# A nanobody against a helical face of a Mesorhizobium DUF982 protein

A surface that mixes hydrocarbon with charge poses a double problem: a binder must cover the nonpolar groups without stranding the charged ones away from water. The target here, a DUF982 domain-containing protein from an unclassified Mesorhizobium, presented such a site, largely helical, with leucine and isoleucine among arginine, lysine and glutamate.

Target sequence: MAGDLDTKRWKSYVRVELGGRDNRINIPSTRAAAECLLRSWPTEWGPRHKQAREACIAVLKGEQPPEFARQAFVEAAREAGILVVGVFPG

Starting nanobody: EVQLVESGGGVVQPGRSLRLSCAASGFTFSIAIMHWVRQAPGKGLEWIGNIFLETSTDYNPSLKSLVTISRDDSTNTLYLQMNSLRAEDTAIYYCARQDIAEPEKIYWGKGTLVTVSS

A model of the two together, with the target as the first chain:
């Protein structure tokens, strides 16, 4: 039940570079973003990381739309220097 | 109010398996980080592992081959499966709840005693 609140993918994924050589992954959803923030973050947790964690929880509780978490995750990835910006995401 | 109640402890013979349960209430269980932690007599706390969301688990490397953490969101229950139990697995086993947004706030259960003895 609760898992269904944000099991849908974001309209466009966020691509991040996690550690070493070309370890790039696409983050397609709030659940994937929350897992990445918790388990795979390659840098110290800064203020944007905290904001992203809060946003993910708000979305997973149904209090905010999925784009709220996506935007916050992008800012956390930018802060950490891992955001893969590109002309490719649809 | 957050409540966590462990059960399933008791005396078990070496080599056997045991499954512990943690009944949870007072929070949104499905999005919590749920941990298992144990404390052997005369020792400090030893983290066993956690589960986040439906399938994301992380384990203490020294215990990874011996334990499995799972959850049932329909019953708000966290599980710990322990296999090939040895005397050194004798401990009080606690579950704990953590919110990824406020990770410094940890709520602990009361614990359940497991004694591995012939």
């Amino acid at each position: 039940m609760a898992g269904d609140l944000d099991t849908k993918r974001w309209k466009s994924y966020v691509r991040v570079e996690l550690g070493g050589r070309d370890n790039r992954i696409n983050i397609p959803s709030t659940r994937a973003a929350a897992e990445c923030l918790l388990r795979s973050w390659p840098t110290e947790w800064g203020p944007r990381h905290k904001q992203a964690r809060e946003a993910c929880i708000a979305v997973l509780k149904g209090e905010q739309p999925p784009e709220f978490a996506r935007q916050a995750f992008v800012e956390a990835a930018r802060e950490a220097g891992i955001l893969v910006v590109g002309v490719f995401p649809g | 109010e957050v409540q966590l109640v462990e059960s399933g402890g008791g005396v078990v013979q070496p080599g056997r398996s045991l499954r512990l349960s943690c009944a949870a209430s007072g929070f949104t269980f499905s999005i919590a980080i749920m941990h298992w932690v144990r404390q052997a007599p005369g020792k400090g706390l030893e983290w066993i592992g956690n589960i986040f969301l439906e399938t994301s688990t992380d384990y203490n490397p020294s215990l990874k081959s011996l334990v499995t953490i799972s959850r049932d969101d329909s019953t708000n229950t966290l599980y710990l499966q322990m296999n090939s139990l040895r005397a050194e697995d004798t401990a009080i086993y606690y579950c704990a709840r953590q919110d990824i947004a406020e990770p410094e706030k940890i709520y602990w259960g009361k614990g359940t005693l497991v004694t591995v003895s012939s």

All structures and changes in binding described here were predicted, not measured. Numbering is sequential along each chain, without an antibody scheme. Replacements were made in the nanobody, and each variant was compared with the template, the best design so far.

## F52→M and S56→N

In CDR2, F52 rested on target A34, E35 and L38, while S56 touched target E35 and hydrogen-bonded to R39. Predicted affinity fell. N56 bonded to both target E35 and R39, but M52 touched only those two residues. Lost nonpolar contact may have outweighed the added bond.

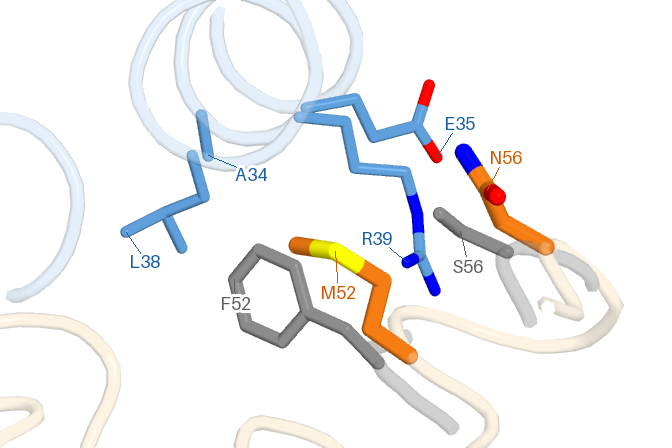
F52→M and S56→N, with old side chains gray, new ones orange, and target A34, E35, L38 and R39 blue. Throughout, dashed lines are the polar contacts of just the one model drawn; the discussion ignores those that don't recur across predictions.

## A32→Y and F52→M

A32 in CDR1 had no steady target contact, and F52 lay against target A34, E35 and L38. This variant was predicted to bind more tightly and became the template. M52 kept those partners and added target R39, while binder L53 reached target L60 and binder P103 reached target W45. Y32 made no lasting contact, so any contribution from it was probably indirect.

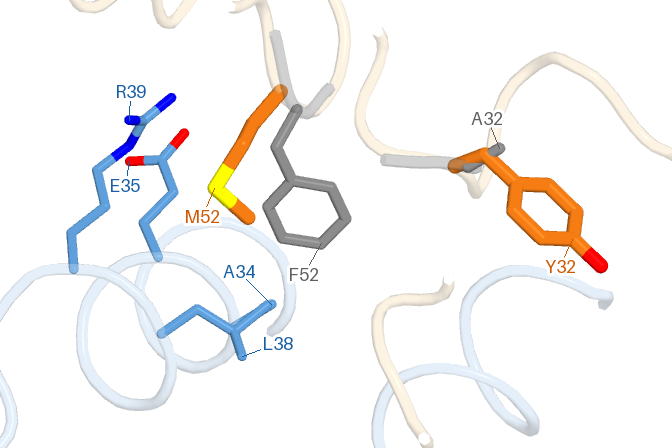
F52→M and A32→Y, with target A34, E35, L38 and R39.

## M52→F and T57→I

M52 spanned target A34, E35, L38 and R39, whereas T57 in CDR2 only grazed that arginine. Predicted affinity was far lower, and no reliable binding arrangement emerged to show which replacement was responsible.

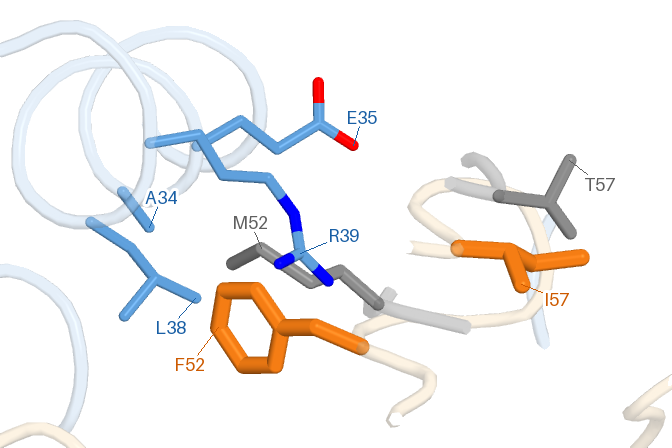
M52→F and T57→I, with target A34, E35, L38 and R39.

## E54→D and S56→K

Binder E54 formed a salt bridge with target R31, and S56 hydrogen-bonded to target E35 and, through a backbone bond, R39. The pair was predicted to be very harmful. The complex could not be modelled with confidence; aspartate may have been too short for the bridge, or lysine too long for the serine's place.

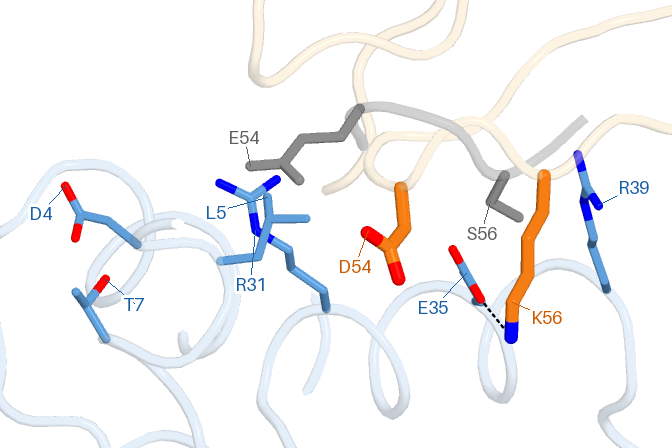
S56→K and E54→D, with target residues including R31, E35 and R39.

## M52→L and S56→N

M52 covered target A34, E35, L38 and R39, and S56 bonded to target E35 and R39. Predicted affinity fell steeply. N56 bonded to both charged partners, but L52 reached only target L38 and R39, and binder I31 lost target L60. Branched leucine perhaps followed the helix less closely than methionine.

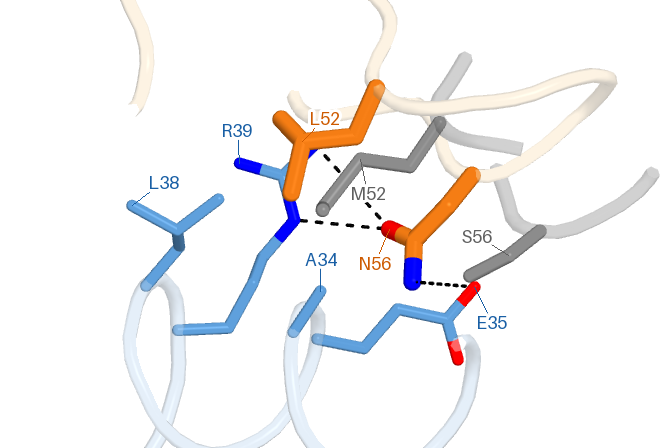
M52→L and S56→N, with target A34, E35, L38 and R39.

## M52→K and E54→S

M52 lay across target A34, E35, L38 and R39, and binder E54 paired with target R31. The variant was predicted to bind much more weakly and had no dependable placement. It removed a salt-bridging group and put charge where methionine had covered hydrocarbon, either of which could have been costly.

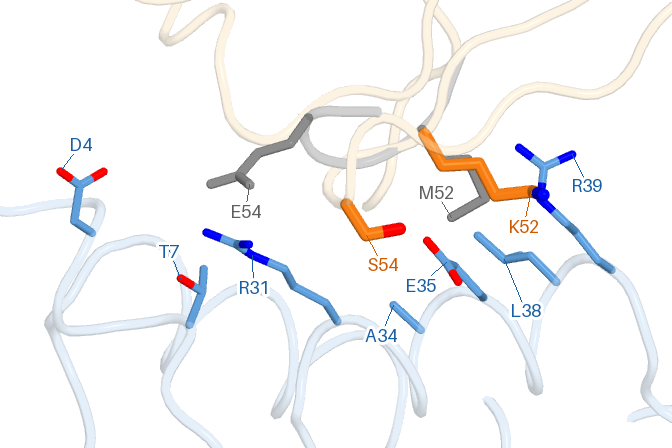
M52→K and E54→S laid onto the template's pose, with target residues including R31, E35, L38 and R39.

## M52→N and I106→L

M52 contacted target A34, E35, L38 and R39, while I106 in CDR3 had no steady partner. A large fall in predicted affinity followed, leaving the binding mode uncertain. Short, polar asparagine was plausibly a poor cover for target A34 and L38, though its effect was not isolated.

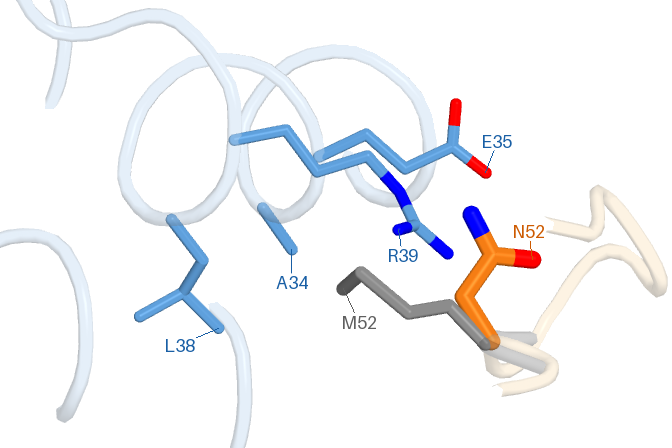
M52→N laid onto the template's pose, with target A34, E35, L38 and R39.

## I31→Q and S56→W

I31 in CDR1 sat against target I57, L60 and K61, and S56 bonded to target E35 and R39. Predicted affinity was much lower, with no trustworthy complex. Glutamine may have suited the nonpolar patch badly, or tryptophan may have crowded the helix.

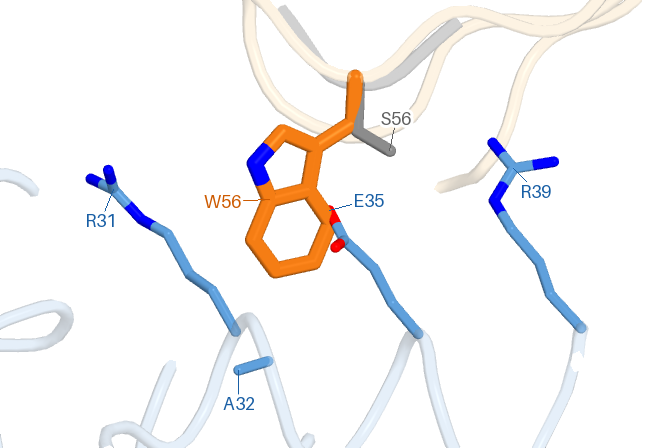
S56→W laid onto the template's pose, with target R31, A32, E35 and R39.

## E54→D and A101→G

Binder E54 bridged to target R31, while A101 in CDR3 made a backbone hydrogen bond with target R53 and touched target E54. These replacements were predicted to be strongly harmful. No clear geometry resulted, but a shorter acid could have strained the bridge, and glycine could have loosened CDR3.

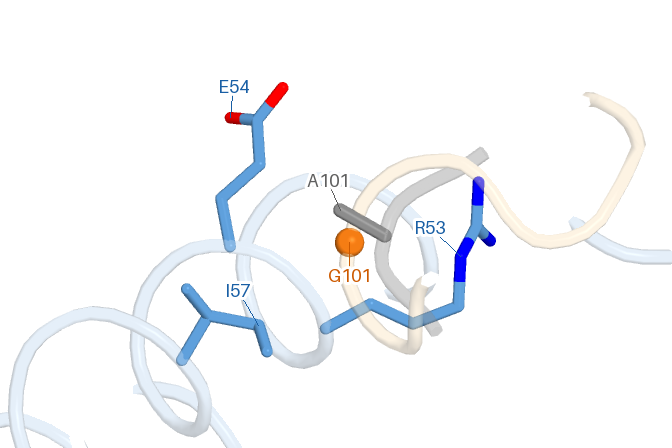
A101→G, with target R53, E54 and I57.

## I33→V and D58→R

I33 in CDR1 touched target L38, and D58 in CDR2 formed a salt bridge with target R39. Predicted affinity rose, and both replacements joined the template. V33 only brushed target L38, while R58 lay against target R39 despite their like charges. Arginines can stack their flat guanidinium groups, but these contacts did not readily explain the gain.

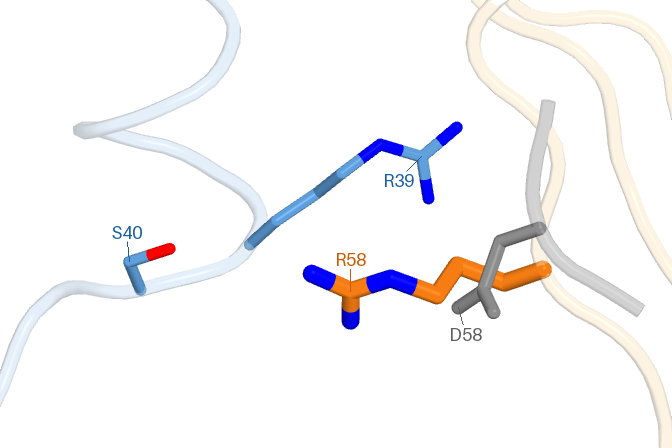
D58→R, with target R39 and S40.

## V33→I and M52→F

V33 skimmed target L38, and M52 met target A34, E35, L38 and R39. The variant was predicted to bind far more weakly. I33 regained its contact with target L38, but F52 missed target R39 and binder P103 lost target R53. The rigid ring may have altered how the nanobody sat.

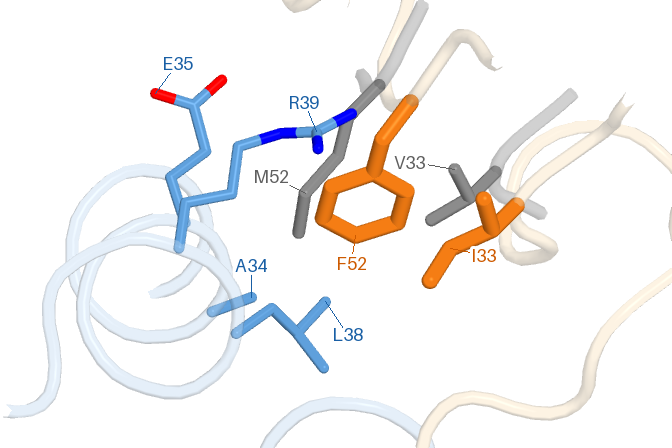
M52→F and V33→I, with target A34, E35, L38 and R39.

## S56→Y and I100→T

In this template S56 hydrogen-bonded to target R39, and I100 in CDR3 lay against target L38 and I57. Predicted affinity fell sharply, and no convincing complex formed. Excess bulk at position 56 and a hydroxyl facing hydrocarbon at 100 were both possible causes.

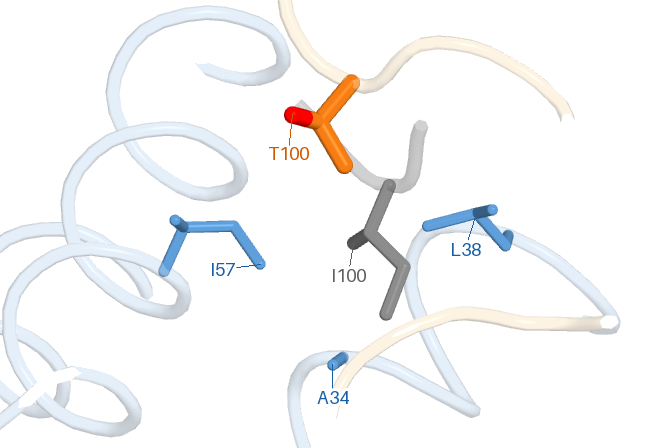
I100→T laid onto the template's pose, with target A34, L38 and I57.

## R58→N and P103→D

R58 flanked target R39, and P103 in CDR3 rested on target W45 and R53. Predicted affinity was far lower, with the nanobody's position unresolved. Although aspartate could in principle pair with target R53, it lacked proline's rigidity and nonpolar ring. Losing R58 may also have mattered.

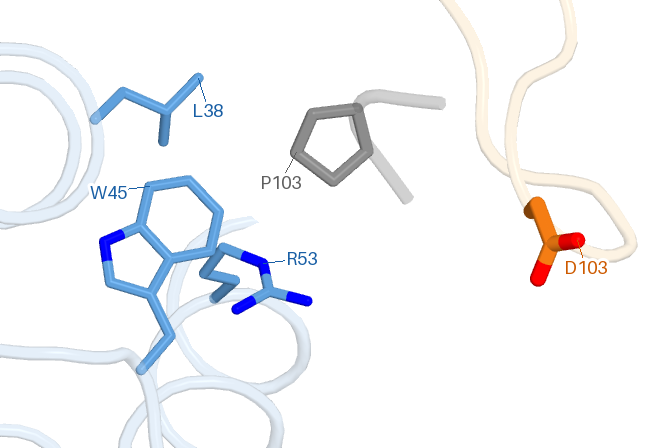
P103→D laid onto the template's pose, with target L38, W45 and R53.

## S56→R and R58→K

Both old residues engaged target R39, S56 through hydrogen bonds and R58 through close contact. Replacing them was predicted to be highly harmful. No reliable structure emerged, though another positive charge near target R39 may have been repelled.

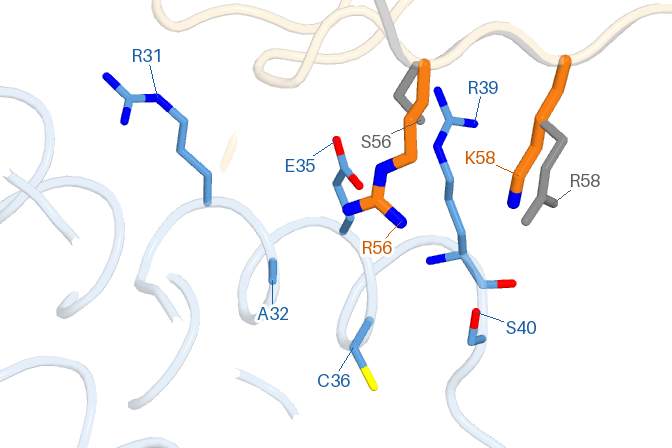
S56→R and R58→K laid onto the template's pose, with target residues including E35, R39 and S40.

## R58→D and I100→L

R58 adjoined target R39, and I100 covered target L38 and I57. The variant was predicted to bind much more weakly and could not be placed securely. Leucine's different branching may have spoiled the fit, but the restored aspartate could equally have contributed.

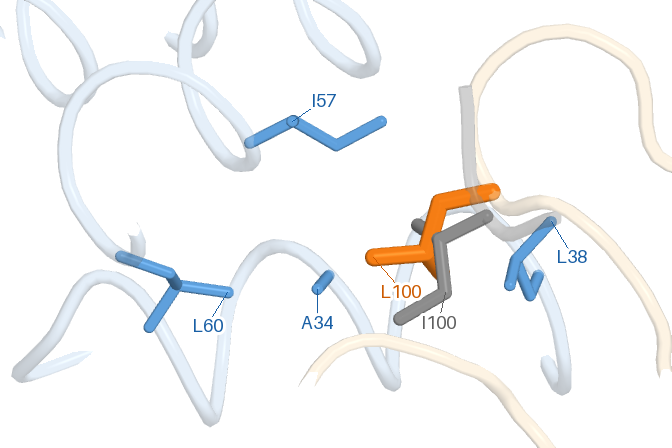
I100→L, with target A34, L38, I57 and L60.

## M52→F

M52 reached target A34, E35, L38 and R39. With this single replacement, predicted affinity fell greatly. F52 retained only target A34 and L38, and binder P103 again lost target R53. This isolated a preference for methionine in this template, probably because a flexible chain could meet both the nonpolar patch and its charged rim.

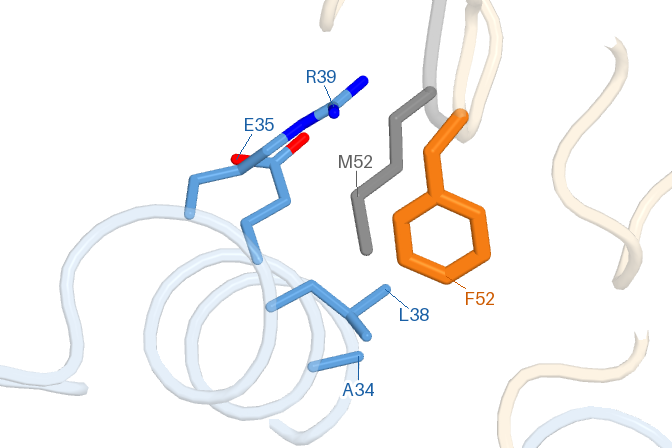
M52→F, with target A34, E35, L38 and R39.

## S56→H and P103→L

S56 bonded to target R39, and P103 touched target W45 and R53. Much lower predicted affinity resulted. H56 bonded to target E35 instead, and L103 kept only target W45. Binder S30 and E54 gained backbone bonds, but binder N50, M52 and L53 lost contacts with target R39, A34 and R31, respectively, suggesting that CDR2 had shifted.

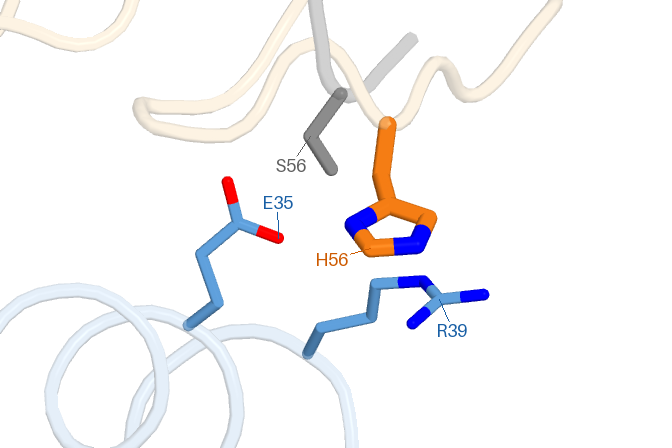
S56→H, with target E35 and R39.

## L53→F

In this template, L53 in CDR2 touched only target R31. The replacement was predicted to be helpful and was carried forward. F53 contacted target R31, A34, E35 and L60, and binder S56 regained contact with target E35. The broader ring probably filled space that leucine had left open.

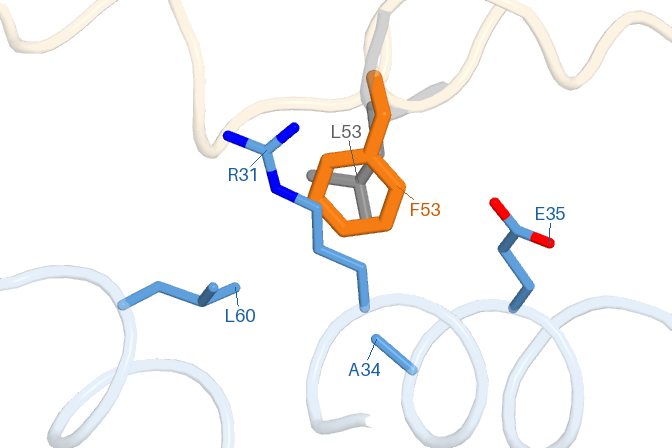
L53→F, with target R31, A34, E35 and L60.

## F53→L and R58→D

F53 lay among target R31, A34, E35 and L60, with R58 alongside target R39. Predicted affinity fell markedly. L53 kept only target R31, binder M52 lost target A34, and D58 scarcely reached target R39, forming no salt bridge. The loss exceeded the earlier gain from phenylalanine, suggesting that arginine also contributed.

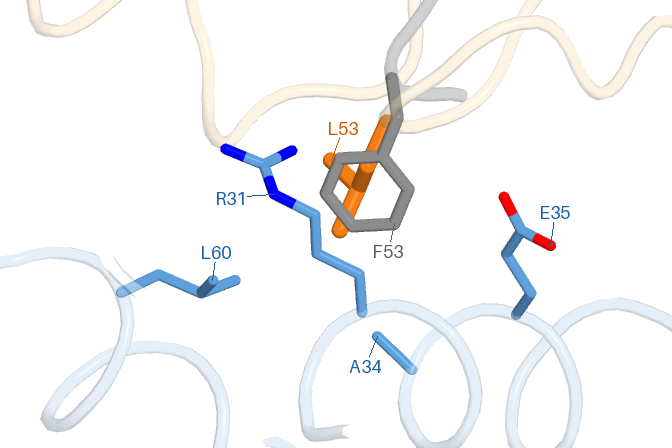
F53→L, with target R31, A34, E35 and L60.

## The resulting design

The best design carried A32→Y, I33→V, F52→M, L53→F and D58→R. It was predicted to bind far more tightly than the starting nanobody, with a confidently modelled interface.

Final sequence: EVQLVESGGGVVQPGRSLRLSCAASGFTFSIYVMHWVRQAPGKGLEWIGNIMFETSTRYNPSLKSLVTISRDDSTNTLYLQMNSLRAEDTAIYYCARQDIAEPEKIYWGKGTLVTVSS

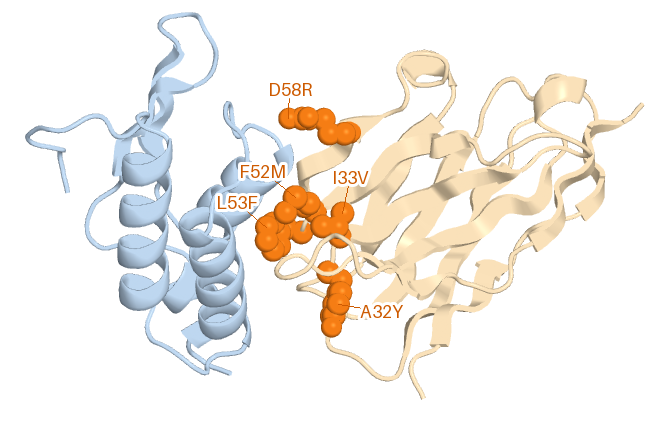
The final complex, with the target pale blue, the binder pale orange and side chains that differ from the start as orange spheres.

## What the target wants from a binder

The predictions favored nonpolar side chains of particular shapes in CDR2: flexible methionine at 52 across target A34, E35, L38 and R39, and phenylalanine at 53 reaching from target R31 to L60. Only these two preferences were isolated by single replacements.

Around target R39, the favored arrangement had hydrogen bonds from binder N50 and a small S56, with R58 alongside. Binder I31 and I100 covered the hydrocarbon around target I57, A101 made a backbone bond with target R53, and P103 rested on target W45 and R53.

The predictions argued against phenylalanine at 52 and, on evidence from paired replacements only, against branched or polar residues there, larger residues at 56, shorter ones at 54, and changes to I31, I100, A101 or P103. Charge matching alone was a poor guide, since both variants that restored an acid opposite target R39 had far lower predicted affinity.